# Shaping a minibinder for a BURP domain-containing protein

The binder covers a mostly helical surface of a BURP domain-containing protein from Hyphomicrobiales, where nonpolar and aromatic side chains lie among charged ones and loops border the site. Every structure and every effect on binding described here comes from computation, not measurement.

Target sequence: MPGVKVFVDTNVLLYIHDRKNPDKRERARAWLEILALQDRAQINLQVLNELTYVFLRKKWFDSPTIAFAIVDQFAAFGDRPLDQADVECARTLHMKTAYSWWDCLLLASAIELKCRYFLSEDLHDGHAIEGLTIVNPFLHRAGDILPL

Starting binder, 63 residues: VSILYLARRFRRFADGPESERELKEAFAELEDEYDELSDKDKRAFEIAKFLAEIRFARRRRRR

Predicted complex (target, then binder):
């Protein structure tokens, strides 16, 4: 039986190399390392596309080839595309919350992927939606949230 | 060894002991030159190294 899955928001992944925020960088790295080694880290195709967009638009690298290669490494954590059921779920979430459309799509996907937790700095820490609980990784340590 | 070379090796080589050894050697060579890398190449190196070490650790746990 697979263990508890944790969906990781795009912004959390961007912190793992944020030189201007070393404390958040170390916290995000610690979370992702634990989640990945325990086979709990989950993302989807939208997260991969958001990473790609940021890398290209903000010119994080000298070549798109470098950007795409790095995005391909993140794909090890998942690449499920959204479907119409995800969109319908996201519409319901958008009507019930103040969250953006793009965040509602990620939440819908996390629910469909059977995730227990959703790591986000921006969404409301502790908010529980259909078995999914939002966790701010900068307010909690993985050892305090995850089962042994 | 360059960051572009490293990036292409990641894309072309999947899991395997030969791929892991080759990538570790490339990382070691670039790490010796780290202070001479541009800010963008330092960023690429750090992300690639972090993800590669996770990938290597997961592979060992499965075997």
């Amino acid at each position: 039986m697979p263990g508890v899955k944790v969906f990781v928001d795009t912004n959390v992944l961007l912190y793992i190399h944020d030189r201007k925020n070393p404390d958040k960088r170390e916290r995000a790295r610690a979370w992702l390392e634990i989640l990945a080694l325990q086979d709990r880290a989950q993302i989807n195709l939208q997260v991969l596309n958001e990473l790609t967009y940021v890398f290209l638009r903000k010119k994080w690298f000298d070549s798109p080839t470098i950007a795409f290669a790095i995005v391909d490494q993140f794909a090890a954590f998942g690449d499920r595309p959204l479907d119409q059921a995800d969109v319908e779920c996201a519409r319901t979430l958008h009507m019930k919350t103040a969250y953006s459309w793009w965040d509602c799509l990620l939440l819908a996907s996390a629910i469909e992927l059977k995730c227990r937790y959703f790591l986000s700095e921006d969404l409301h820490d502790g908010h529980a939606i259909e078995g999914l609980t939002i966790v701010n990784p900068f307010l909690h340590r993985a050892g305090d949230i995850l089962p042994l | 060894v360059s960051i572009l070379y490293l990036a292409r090796r990641f894309r072309r080589f999947a899991d395997g002991p030969e791929s892991e050894r080759e990538l570790k050697e490339a990382f070691a060579e670039l790490e010796d030159e780290y202070d001479e890398l541009s800010d963008k190449d330092k960023r690429a190196f750090e992300i690639a190294k972090f993800l590669a070490e996770i990938r290597f650790a997961r592979r060992r746990r499965r075997r």

The binder has three helices and meets the target mainly through the third. Mutations always refer to the binder, and each variant is made from and compared with the current lead, initially the starting design.

## 1. R8P/K40F/R43W

Is R8P/K40F/R43W worth making?

Prediction: Probably not; binding is expected to fall sharply. No reliable pose emerges. Binder K40 and R43 normally hydrogen-bond to the target backbone at K59 and W60, and K40 pairs with target D62. Aromatic replacements cannot form that salt bridge, and proline may distort helix 1.

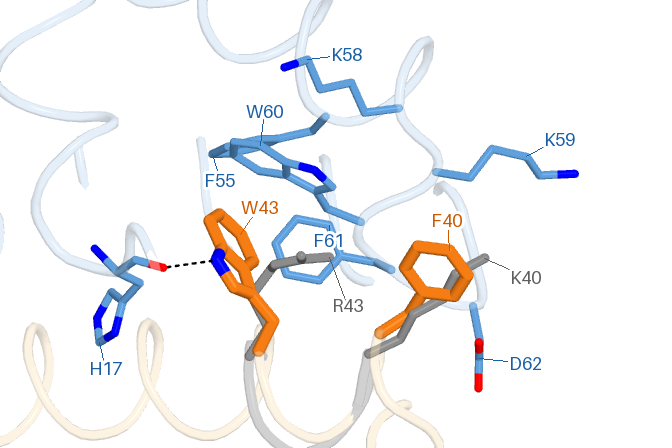
R43W and K40F near target K59, W60, F61 and D62, with old side chains gray, new ones orange and target residues blue. Only one of the repeated predictions is pictured each time, with dashes for its possible hydrogen bonds; the text goes by what most predictions agree on, which may be fewer bonds.

## 2. R11Y/K42N/I54L

Does binding drop with R11Y/K42N/I54L?

Prediction: Yes, steeply, and the model cannot place the binder with confidence. Binder K42 and I54 only graze the target in the current lead, so losing the salt bridge from R11 to target D72 is a plausible cause.

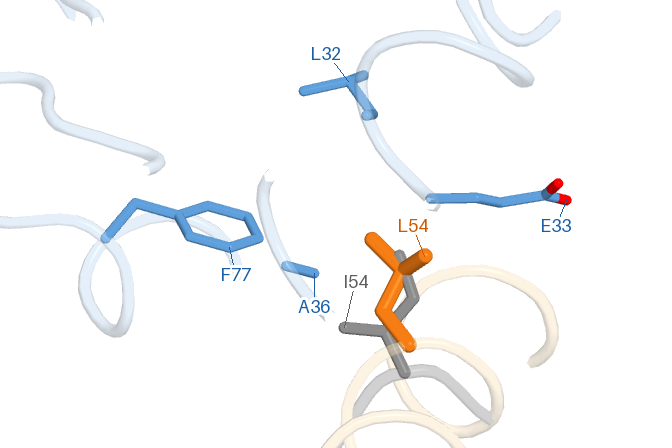
I54L beside target L32, E33, A36 and F77.

## 3. F10N/R43K/F50Y/R58N

Does F10N/R43K/F50Y/R58N improve on the current lead?

Prediction: No, modelled binding declines greatly, with no dependable pose. Binder F50 rests against target I16, R29 and L32, where an added hydroxyl may be hard to bury. Asparagine also removes the ring that covers target Q73 and the charge that pairs with target D39.

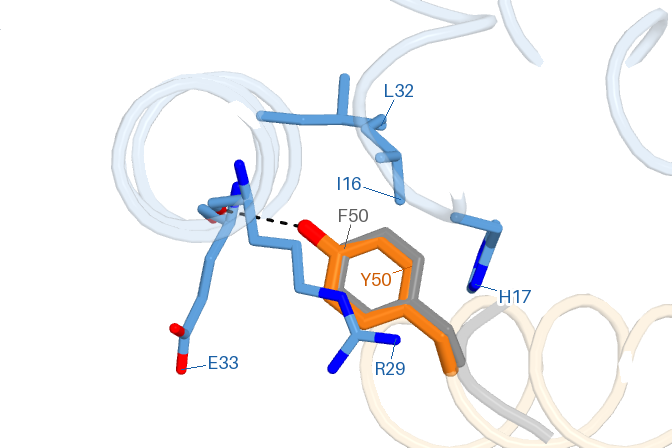
F50Y among target I16, H17, R29 and L32.

## 4. A7I/I54L/R58Q

What is the verdict on A7I/I54L/R58Q: tighter, looser or the same?

Prediction: Tighter, and this variant becomes the current lead. Binder I7 packs against target A69 and I70, whereas alanine touched I66. Position 54 goes from glancing contact to nestling among target L32, E33, A36 and F77. Binder Q58 trades the salt bridge with target D39 for a hydrogen bond, and R11 loses its pairing with target D72. Better nonpolar packing may outweigh those losses, though no mutation can be credited alone.

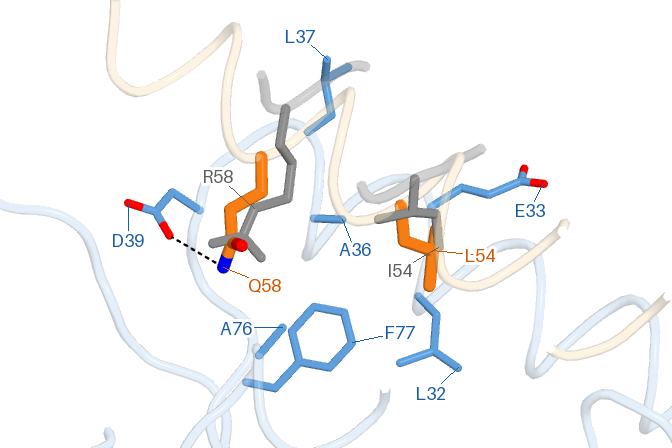
R58Q and I54L near target L32, A36, D39 and F77.

## 5. R43P/I47H/F50D/A57Y

Does R43P/I47H/F50D/A57Y tighten or loosen the modelled complex?

Prediction: It loosens it severely, leaving the pose uncertain. Binder I47 sits among target H17, W60, F61, I70 and F74, with F50 close by. Polar or charged groups probably suit this oily patch poorly, and proline threatens helix 3.

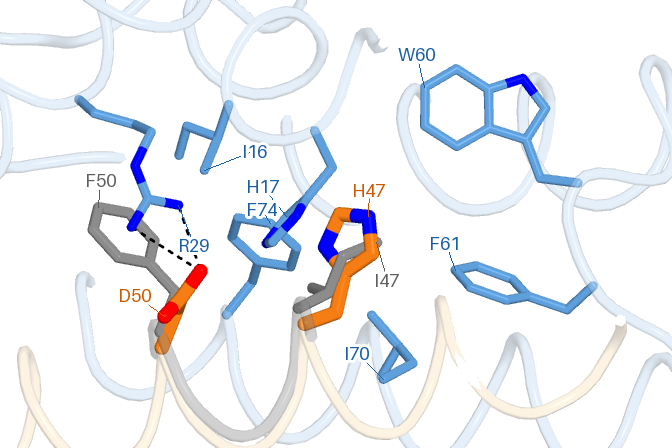
I47H and F50D near target I16, W60, F61 and F74.

## 6. R43K/F50V/L54I/R61A

What does R43K/F50V/L54I/R61A do to the interaction?

Prediction: It weakens it considerably. Binder V50 hardly reaches target I16 and R29, and I54 loses target L32 and E33, suggesting an underfilled interface. Binder K43 keeps its packing but lacks the hydrogen bond to the target W60 backbone, while A61 gives up target Q38.

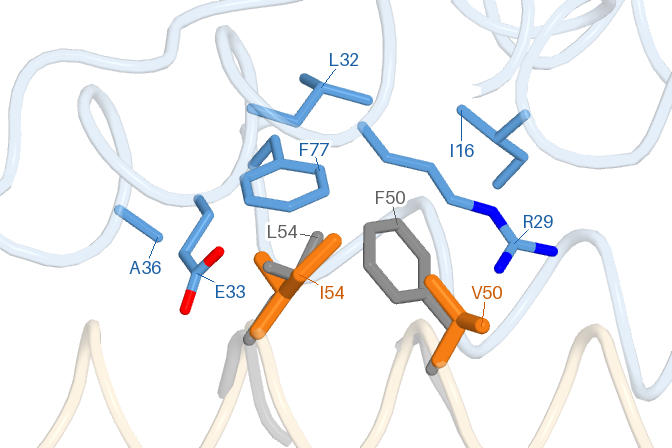
L54I and F50V near target I16, L32, A36 and F77.

## 7. Y34W/Q58R/R61Q

Would Y34W/Q58R/R61Q pay off?

Prediction: Probably not; a large loss of binding is expected. Binder R58 regains its salt bridge to target D39, but Q61 loses target Q38 and D39, L54 slips off target F77, and W34 finds no steady partner. The restored charge pair apparently cannot make up for the packing.

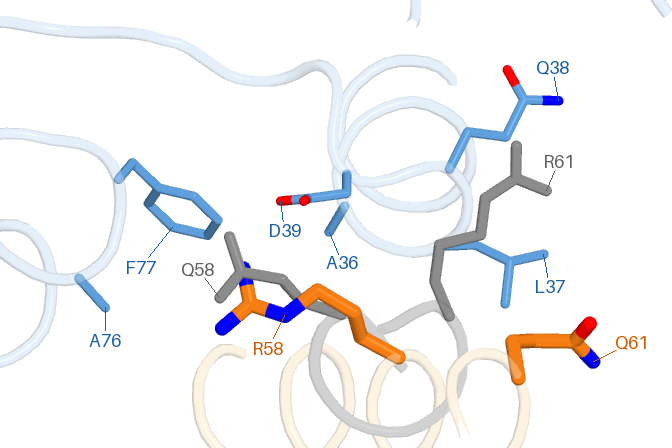
Q58R and R61Q beside target A36, L37, Q38 and D39.

## 8. D41N/E46P/L54N

Does D41N/E46P/L54N reduce binding?

Prediction: Yes, heavily, and no convincing pose remains. D41N should ease repulsion from target D62. However, proline removes binder E46's hydrogen bond to target H17 and salt bridge to R19, and asparagine puts a polar group in leucine's largely nonpolar niche.

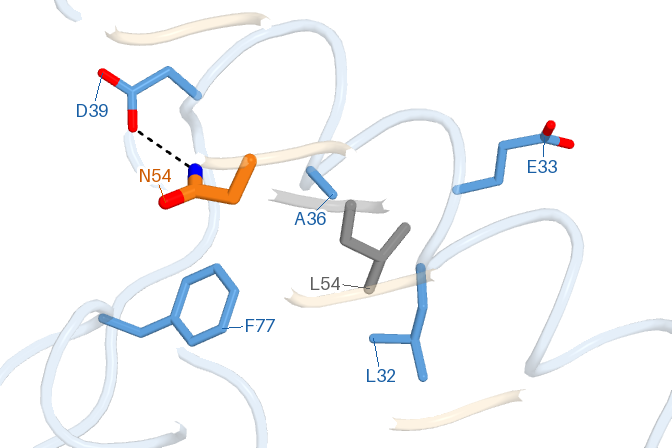
L54N beside target L32, A36 and F77.

## 9. A44K/E46L/R61N

Is A44K/E46L/R61N an improvement?

Prediction: No, computed binding is far weaker, without a trustworthy pose. Lysine may crowd target F61, which binder A44 touches. Leucine cannot reproduce the polar bonds of binder E46, and asparagine has less reach than arginine along target L37 to D39.

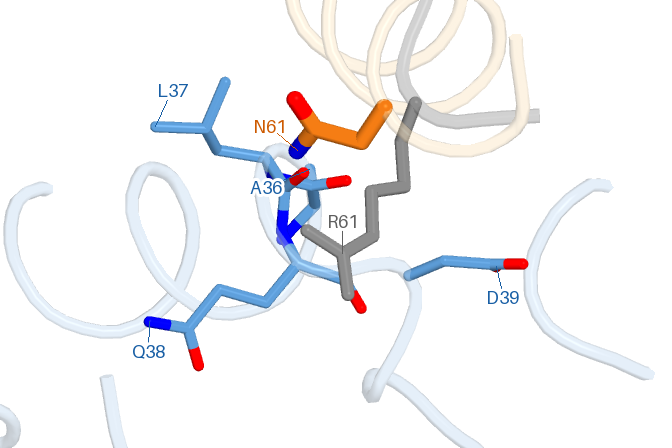
R61N, laid onto the earlier design's pose, near target L37, Q38 and D39.

## 10. R11A/F50N/L54K

Is R11A/F50N/L54K tighter, looser or unchanged?

Prediction: Much looser, with no settled placement. Binder R11 makes little contact in the current lead. The likelier trouble is replacing F50 and L54, which both cover target L32, with polar and charged side chains that are costly to bury.

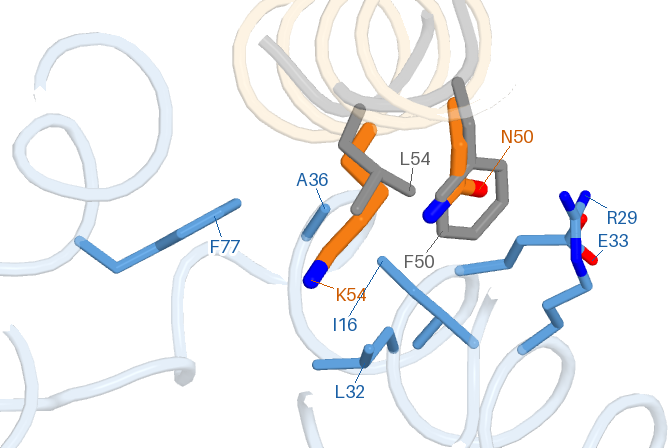
L54K and F50N, laid onto the earlier design's pose, near target I16, L32 and F77.

## 11. K40R/R55H/R61Y/R62A

In the model, does K40R/R55H/R61Y/R62A tighten or loosen the complex?

Prediction: It loosens it. Binder R40 keeps the hydrogen bond to the target K59 backbone and adds contact with W60, while H55 and Y61 keep their predecessors' partners. The decline may reflect A62 losing the salt bridge to target D39, or helix 1 losing contacts with target I66 and Q73.

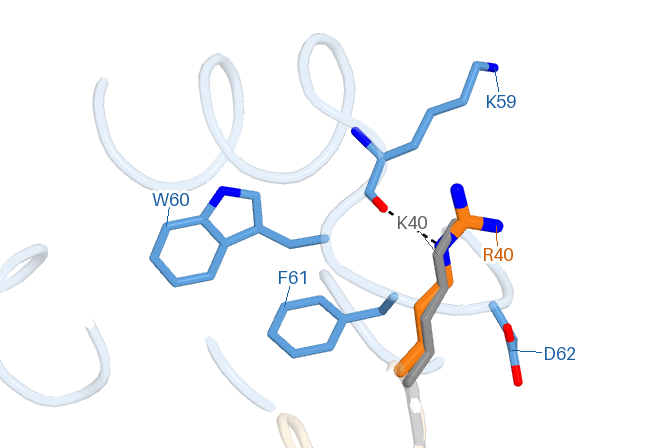
K40R against target K59, W60, F61 and D62.

## 12. L4H/I47V/R62Q

How does L4H/I47V/R62Q affect the interaction?

Prediction: It loosens it greatly. The shorter binder V47 retains target H17 and I70 but misses W60, F61 and F74, probably leaving a gap beside those rings. Binder Q62 forfeits the salt bridge to target D39, and H4 loses target T65.

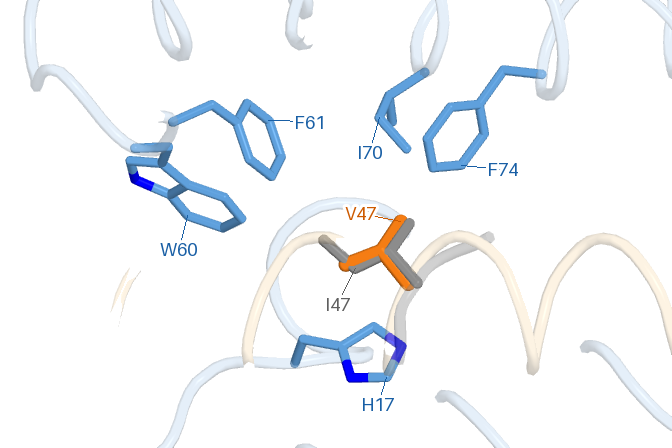
I47V among target H17, W60, F61, I70 and F74.

## 13. I7V/D41E/A52G/L54F

Is I7V/D41E/A52G/L54F worth a try?

Prediction: Probably not; binding is expected to suffer badly. Binder F54 picks up target L37 but loses L32 and F77, so shape seems to matter as well as hydrophobicity. Binder V7 loses target I70, E41 still places a negative charge near target D62, and glycine may destabilize helix 3.

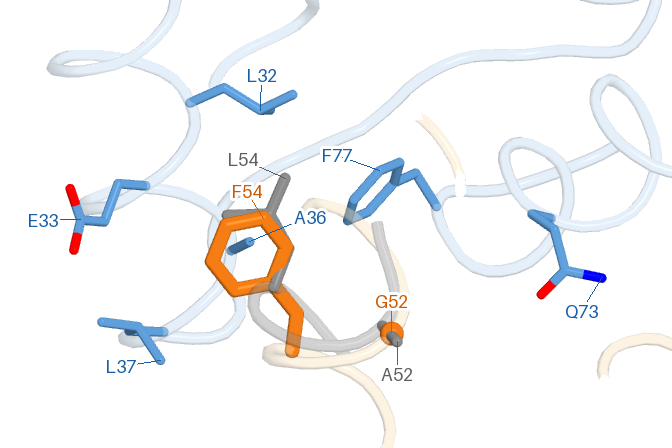
L54F and A52G near target L32, A36, Q73 and F77.

## 14. I47M/A52S/L54W/Q58M

Does binding fall with I47M/A52S/L54W/Q58M?

Prediction: Yes, by a wide margin. Yet binder M47 extends to target I16 and F55, W54 reaches target A41, and S52 changes little. Binder M58 swaps the hydrogen bond to target D39 for packing on F77, and helix 1 loses some contacts. These changes do not readily explain so large a drop.

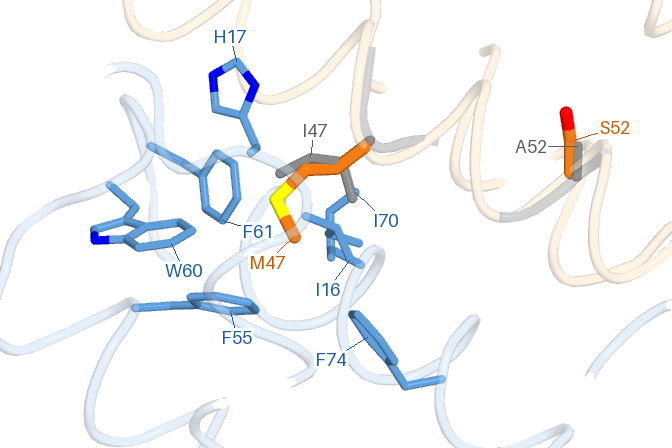
I47M and A52S, with target I16, F55, W60 and F61.

## 15. L4S/K40M/F50L/L51G

Is L4S/K40M/F50L/L51G predicted to bind better than the current lead?

Prediction: No, far worse, and the model finds no firm pose. Methionine cannot supply binder K40's hydrogen bond to the target K59 backbone. The other mutations shrink side chains that pack on the target, notably L51, which covers target Q73 and F74.

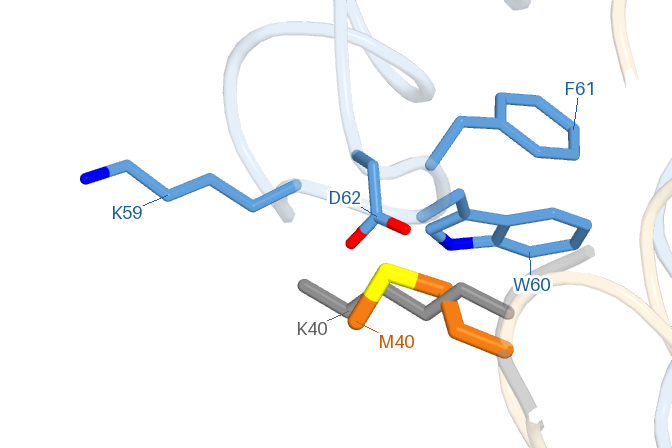
K40M beside target K59, W60, F61 and D62.

## 16. K40Y/F50Y/L54Q

Tighter, looser or the same for K40Y/F50Y/L54Q?

Prediction: Far looser. Binder Y50 gains target H17, but both it and Q54 lose target L32, and Q54 also leaves F77. Binder Y40 lies along the target loop, but positions 40 and 43 no longer hydrogen-bond to its backbone. Added ring contacts seem a poor substitute.

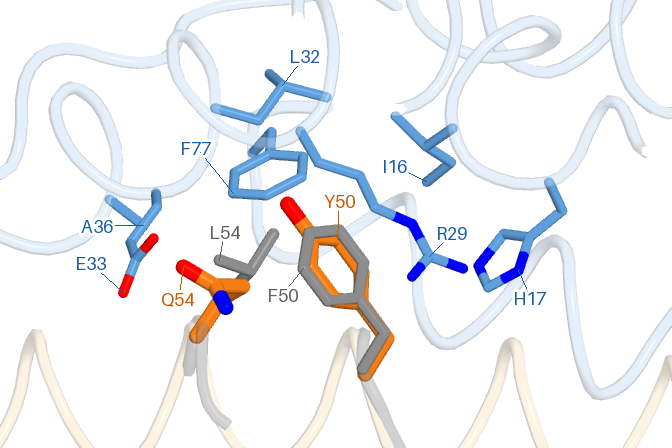
F50Y and L54Q near target I16, H17, L32 and F77.

## 17. L4A/E33Y/E36S/R61A

Does L4A/E33Y/E36S/R61A tighten or loosen the computed complex?

Prediction: It tightens it, making this the current lead. The mutated positions offer no clear explanation: binder A4 loses target T65 and I66, A61 keeps only target D39, and Y33 and S36 in binder helix 2 make no steady contact. A subtle repositioning may help, since binder Q58 leaves target D39 to bond with the A76 backbone and pack on F77, while the binder A48 backbone bonds to target Q73.

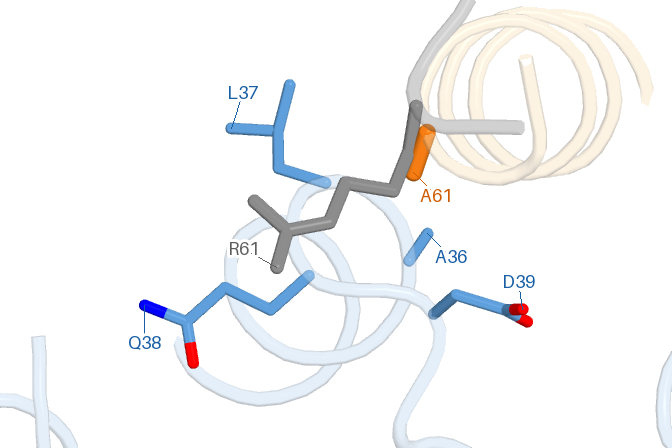
R61A beside target L37, Q38 and D39.

## 18. E46K/I47Q/F50Y/R55H

What does E46K/I47Q/F50Y/R55H do to binding?

Prediction: It weakens it drastically, with no credible pose. Lysine turns binder E46's attraction to target R19 into likely repulsion. Binder Q47 and Y50 bring polar groups into the nonpolar centre, whereas R55 had little contact to lose.

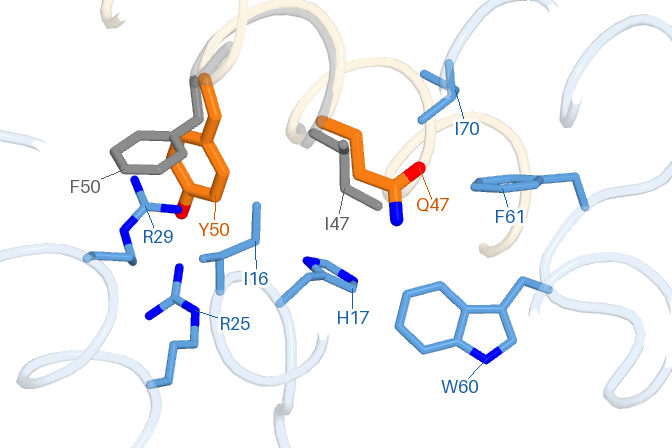
F50Y and I47Q, laid onto the earlier design's pose, near target I16, H17, W60 and F61.

## What the target wants from a binder

Variant 17 is the best overall, combining A7I/I54L/R58Q with L4A/E33Y/E36S/R61A. Its modelled interface is confident, and it is predicted to bind far better than the starting design.

Final binder: VSIAYLIRRFRRFADGPESERELKEAFAELEDYYDSLSDKDKRAFEIAKFLAELRFAQRRARR

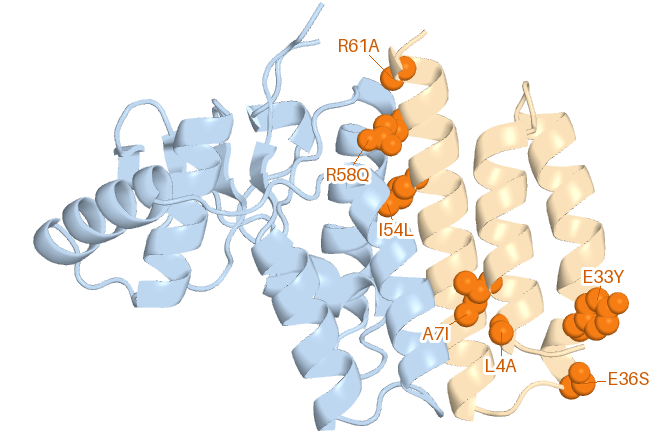
The final complex, with the target pale blue, the binder pale orange and side chains that differ from the start as orange spheres.

Because mutations always came in groups, preferences at single positions are inferences. The predictions favor a well-fitted nonpolar face on helix 3: I47 against target W60, F61 and I70, F50 against target I16 and L32, L51 against target F74, and L54 between target L32, A36 and F77. From helix 1, I7 adds packing on target A69 and I70.

Around that face, they favor positive side chains at binder 40 and 43 that hydrogen-bond to the target loop backbone, E46 for target H17 and R19, R62 for target D39, and Q58 near target A76 and F77. Binder positions 4 and 61 tolerate alanine in the best design.

The predictions argue against helix-breaking residues, polar or undersized side chains at binder 47, 50 and 54, and bulky rings at 54. They also suggest that extra contacts or a restored salt bridge are no guarantee of a gain in predicted binding.